# Side-chain recognition between a minibinder and a bacterial four-helix bundle protein

Target, a bacterial four-helix bundle protein: MRNYRDLVVWQKSMVLVTNVYSITRLLPKEELYGLVSQIRRSAVSIPSNIAEGYGRYSTNDYVRFLQIAIGSLYELQTQLEICLNLGYLSKEHFEKIYEQSREIERMLSSLIKKVGNCLGT

Starting minibinder, 89 residues: DMLPFKILVTFLDNYEYKKSQGLATEKETKKLDKMMDKMVETGRKINQSKNPKKYEKELEKLLKEFNKEMKKVYGVDYEEDLQEYLDSQ

The site brings together three stretches of the target: M1 to K12, Y54 to Y62, and E103 to G120. Binder helix 1 touches all three, helix 2 lies against the target's C-terminal end, and helix 4 meets its N-terminus. All structures and changes in binding are computed predictions, unverified by experiment. Each design is made from, and compared with, the best so far, called the incumbent.

## L12M

L12M ranks better and becomes the incumbent. In helix 1, methionine rests against target L111 and K114, as leucine does. Nearby, binder M36 gains contact with target K114, while binder D37 loses its salt bridge to that lysine and binder V40 its packing. The flexible methionine may fit this surface more comfortably than branched leucine.

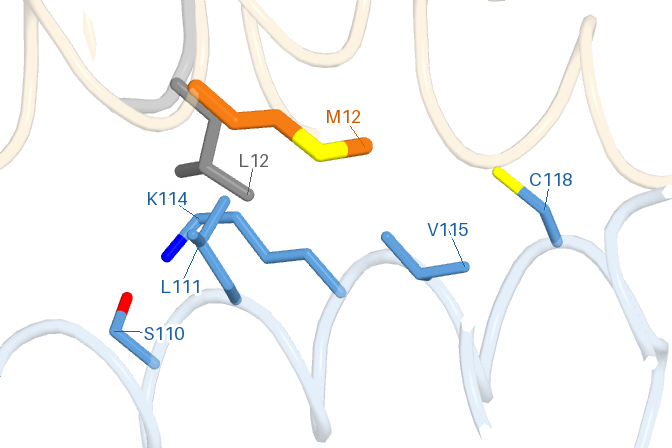
L12M beside target L111 and K114, with the old side chain gray, the new one orange and target residues blue. The close-ups each come from a single predicted structure, whose polar contacts are dashed; a bond that most other predictions lack is treated as absent in the text.

## M12Q/Y17Q

M12Q/Y17Q ranks far worse. In the incumbent, binder M12 covers target L111 and K114, and binder Y17 covers target V8 and K12. The mutant cannot be placed reliably, so its contacts are unknown. Trading two largely nonpolar helix 1 side chains for amides plausibly costs hydrophobic packing, though neither can be blamed alone.

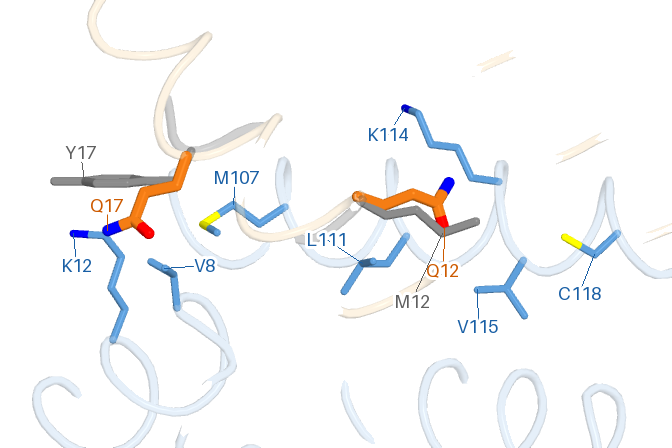
M12Q/Y17Q laid onto the earlier pose, near target V8, K12, L111 and K114.

## D81Y

With D81Y the design ranks better, and the mutation is carried forward. The helix 4 aspartate only grazes target M1 and R2, whereas tyrosine lies against target R2 and D6. Binder I7 also gains contact with that arginine. Greater reach probably helps across this gap.

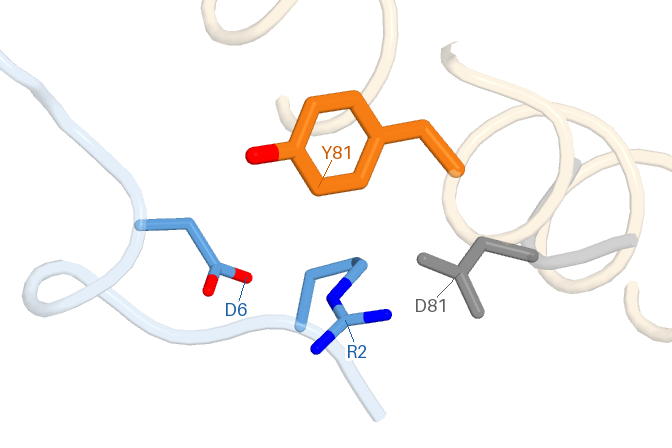
D81Y by target R2 and D6, with the old binder laid onto the new pose.

## M2V/K6V

The pair M2V/K6V ranks worse. In the binder's opening loop, V2 keeps methionine's contacts with target Y57 and S58. In helix 1, V6 still touches target Y54 but lacks both hydrogen bonds that lysine makes with it, and binder M12 leaves target L111. These losses may contribute, but the mutations are not tested separately.

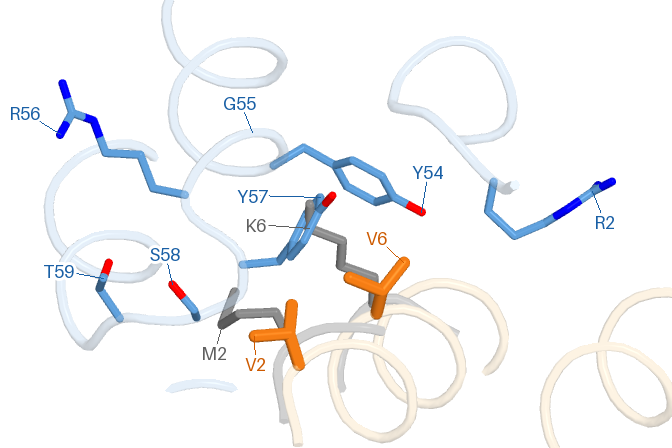
M2V/K6V with target Y54, Y57 and S58.

## T10F/N14Q

T10F/N14Q ranks better, and both helix 1 mutations join the incumbent. Position 10 exchanges a hydrogen bond to target Y54 for packing against target D6. At position 14, asparagine hardly reaches the target, while glutamine, one methylene longer, hydrogen-bonds to the backbone of the same D6. The benefit could come from either contact or both.

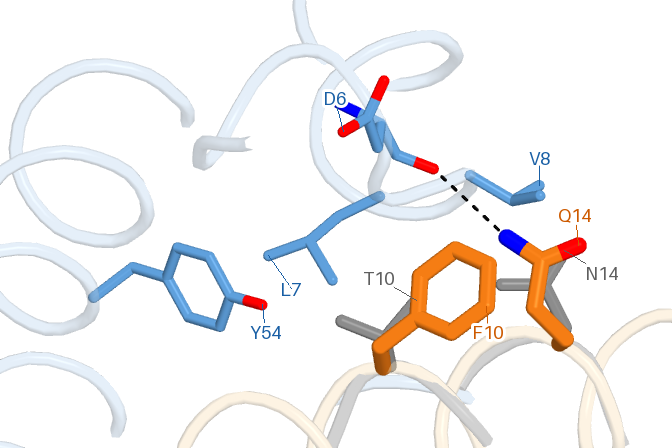
T10F/N14Q near target D6, L7, V8 and Y54.

## M2A/G43N

A worse rank follows M2A/G43N. Binder loop residue 2, now much shorter, contacts target Y57 instead of R2. In helix 2, asparagine meets target C118, which glycine scarcely touches. Lost methionine surface or an amide in a nonpolar contact could be responsible; the contacts do not settle which.

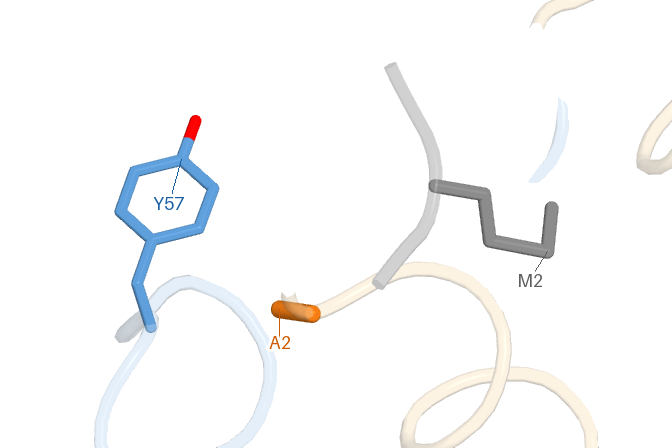
M2A beside target Y57, with the old binder laid onto the new pose.

## E60F

E60F ranks about the same, so the incumbent stays. Neither glutamate nor phenylalanine at this helix 3 position keeps contact with the target, which probably explains why so large a chemical change matters so little.

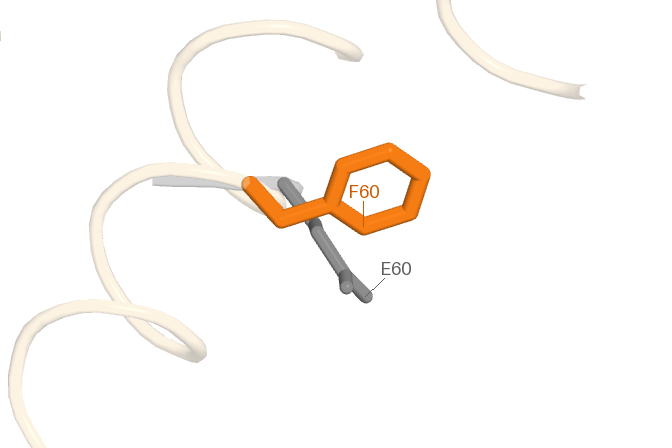
E60F, with no target residue close enough to draw.

## Y17K/E80D

Y17K/E80D ranks worse. Binder K17 retains tyrosine's contacts with target V8 and K12 and adds a salt bridge to target E103, but it also brings a positive charge close to K12. In helix 4, shortening E80 to aspartate breaks a salt bridge with target R2. The repulsion, the broken bridge or both may outweigh the new ion pair.

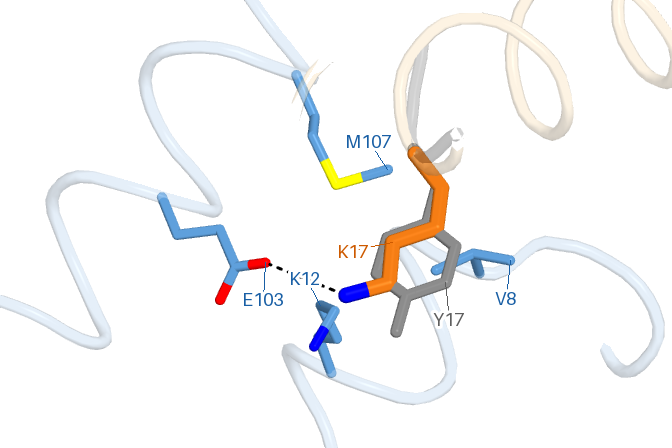
Y17K among target V8, K12, E103 and M107.

## P4L

P4L leaves the rank essentially unchanged and is not kept. Neither residue has a lasting target contact. Proline is often tolerated at the start of a helix, as here in helix 1, so there may be little strain to relieve.

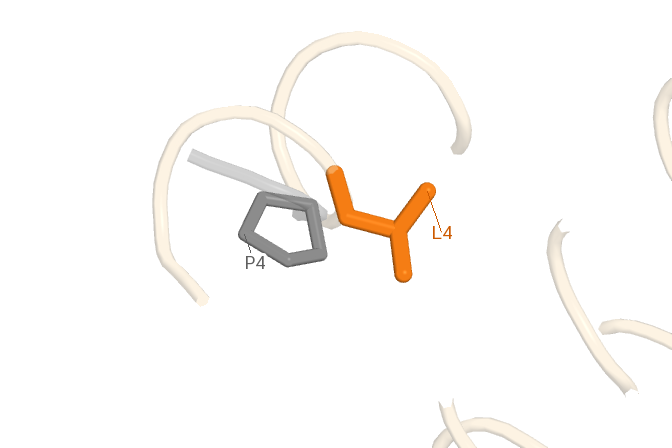
P4L, with no target residue in drawing range.

## K6F/G43I

The K6F/G43I design ranks about level with the incumbent, which remains. Binder F6 loses lysine's hydrogen bond to the backbone of target Y54, keeps the one from its own backbone, and spreads over target G53, Y54, G55 and Y62. Binder I43 meets target C118, while binder V9 loses target Y62. Gains and losses may cancel.

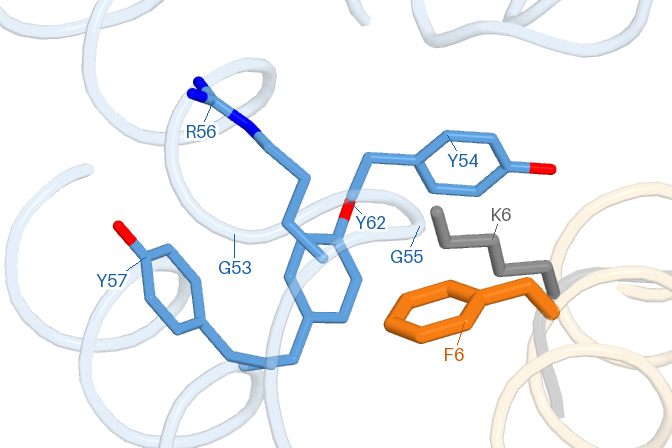
K6F against target G53, Y54, G55 and Y62.

## Q48S/Y81E

Q48S/Y81E makes no clear difference to the rank and is set aside. In helix 2, serine gives up only a faint contact with target L119 and G120. Binder E81 loses tyrosine's contact with target D6 but still lies against target R2, now with a salt bridge. This suggests that either a ring or an acid can serve here, provided it reaches the arginine.

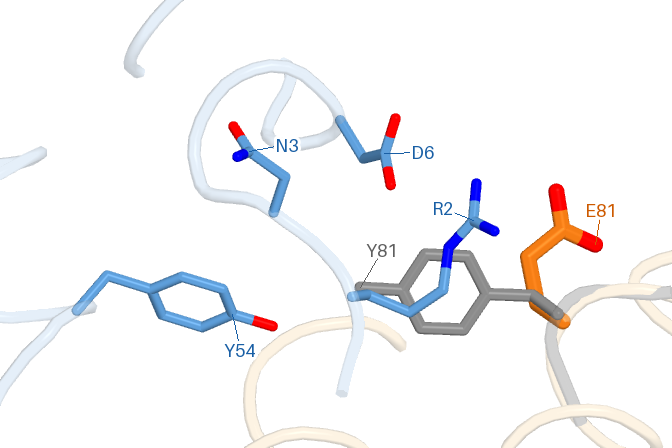
Y81E near target R2 and D6.

## K54P

With K54P the rank holds about steady, and the incumbent is retained. This helix 3 position has no persistent target contact before or after. Binder K6 loses its hydrogen bond to the backbone of target Y54, hinting that this bond alone is dispensable.

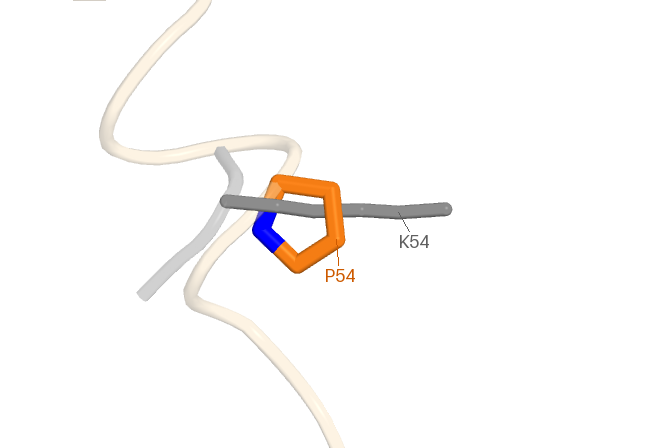
K54P, with no target residue near enough to show.

## D13I

D13I ranks far worse. The helix 1 aspartate lies against target L7 and V8 and hydrogen-bonds to the backbone of target V8 and V9. Isoleucine extends the packing to target V9 and L111 but cannot make those bonds, and binder Q14 loses its bond to target D6. The carboxylate probably satisfies exposed amide groups near the start of a target helix, which a hydrocarbon would bury without partners.

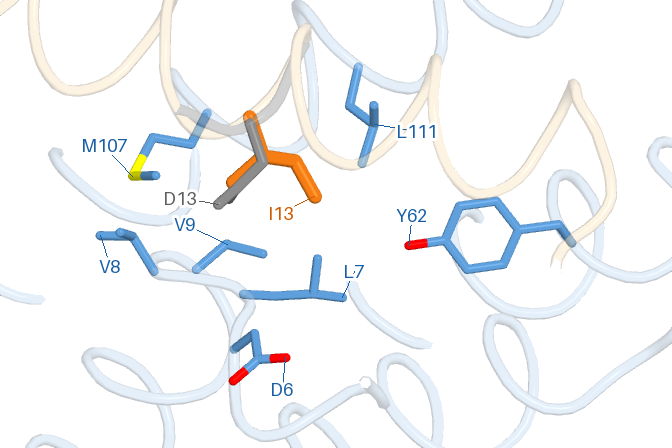
D13I amid target L7, V8, V9 and L111.

## L8R

The L8R design ranks worse. Both side chains merely brush target C118 from helix 1, so direct contacts explain little. Binder M12 loses its packing against target L111, suggesting an indirect cost, despite a new backbone hydrogen bond between binder R44 and target C118.

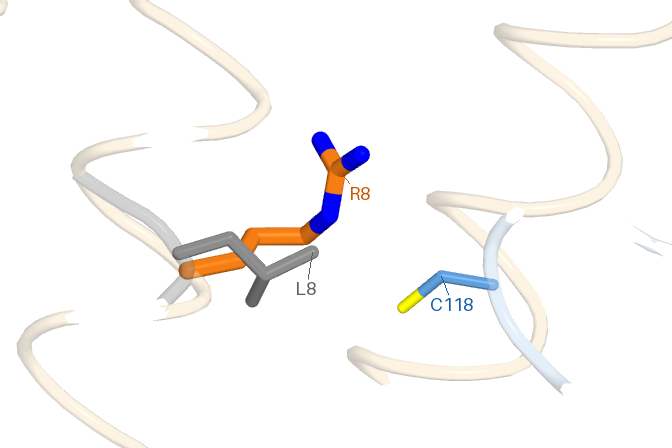
L8R beside target C118.

## Q14Y

Q14Y ranks worse than the incumbent. Tyrosine leans on target V8 but forfeits glutamine's hydrogen bond to the backbone of target D6. As at binder position 13, added packing appears to be a poor substitute for a polar bond to this stretch of backbone.

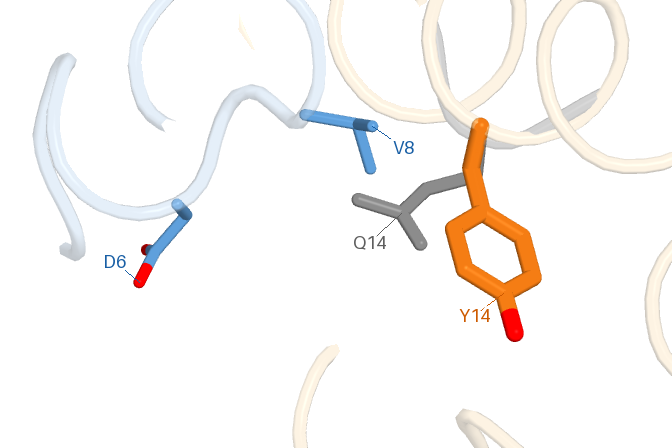
Q14Y with target D6 and V8.

## V9I/D13M

Together, V9I and D13M rank far worse. In helix 1, I9 keeps target Y54 and Y62 and adds V115, while binder M13 touches target V8, V9, M107 and L111. The aspartate's hydrogen bonds again vanish, along with that of binder Q14. The resemblance to D13I points to position 13, although V9I is not tested alone.

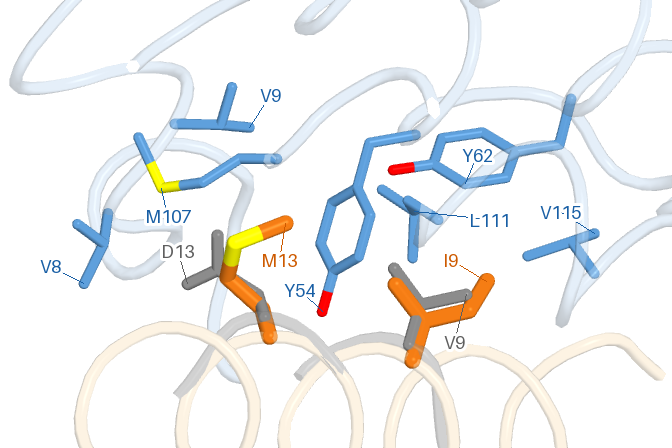
V9I/D13M near target V8, V9, Y54, Y62, M107, L111 and V115.

## R44K

R44K ranks roughly on a par with the incumbent and is not adopted. From helix 2, lysine rests against target C118 and G120 just as arginine does, so the guanidinium group seems unnecessary.

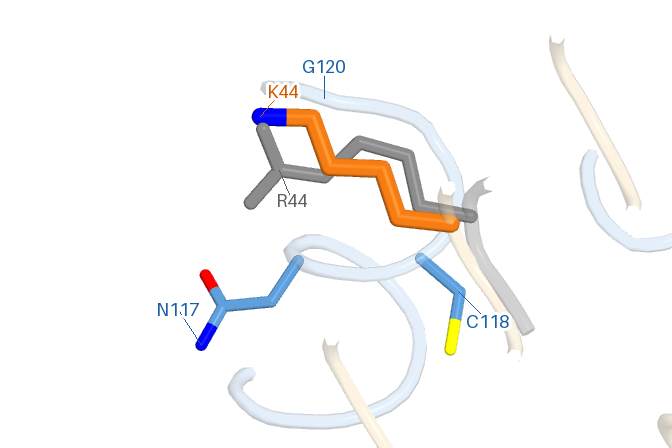
R44K alongside target N117, C118 and G120.

## E84G

The rank is about the same with E84G, and the incumbent stands. Glycine removes the helix 4 glutamate's packing and salt bridge with target R2. Binder E80 and Y81 also engage that arginine and may make the lost contact redundant.

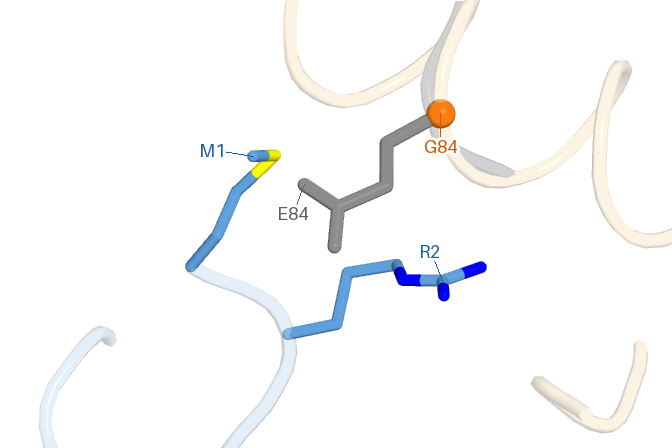
E84G by target M1 and R2.

## What the target wants from a binder

The best design overall carries T10F/L12M/N14Q/D81Y. It ranks far better than the start, and its interface is predicted with confidence.

Final sequence: DMLPFKILVFFMDQYEYKKSQGLATEKETKKLDKMMDKMVETGRKINQSKNPKKYEKELEKLLKEFNKEMKKVYGVDYEEYLQEYLDSQ

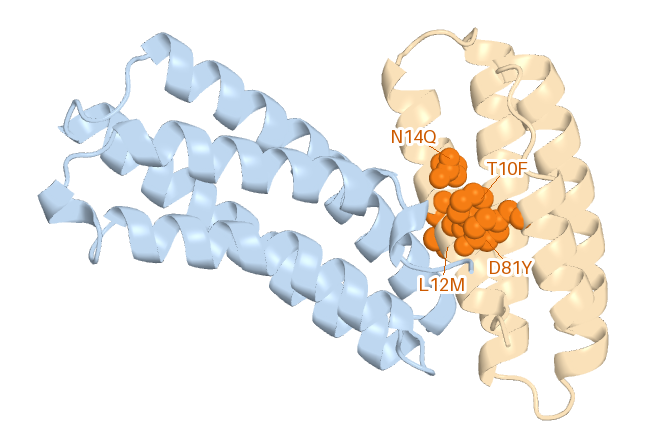
The final complex, with the target pale blue, the binder pale orange and side chains that differ from the start as orange spheres.

The predictions favor an interface carried by binder helix 1, with polar groups directed at the target's N-terminal backbone. The clearest preference is aspartate at position 13, bonding to target V8 and V9. Glutamine at 14 adds a bond to target D6 and is favored together with phenylalanine at 10.

Around these bonds, predicted binding benefits from packing: methionine at binder position 12 against target L111 and K114 and, judging only from paired mutations, tyrosine at 17 against target V8 and K12. Position 6 appears to accept lysine or phenylalanine beside target Y54. On helix 4, position 81 does best with a side chain long enough to reach target R2.

Binder positions 4, 44, 48, 54, 60 and 84 tolerate the substitutions tried, without evident gain. The predictions disfavor arginine at 8, tyrosine at 14, glutamines at both 12 and 17, and lysine at 17 combined with a shortened acid at 80. They weigh heavily against a hydrophobic residue at 13, even one that touches more of the target.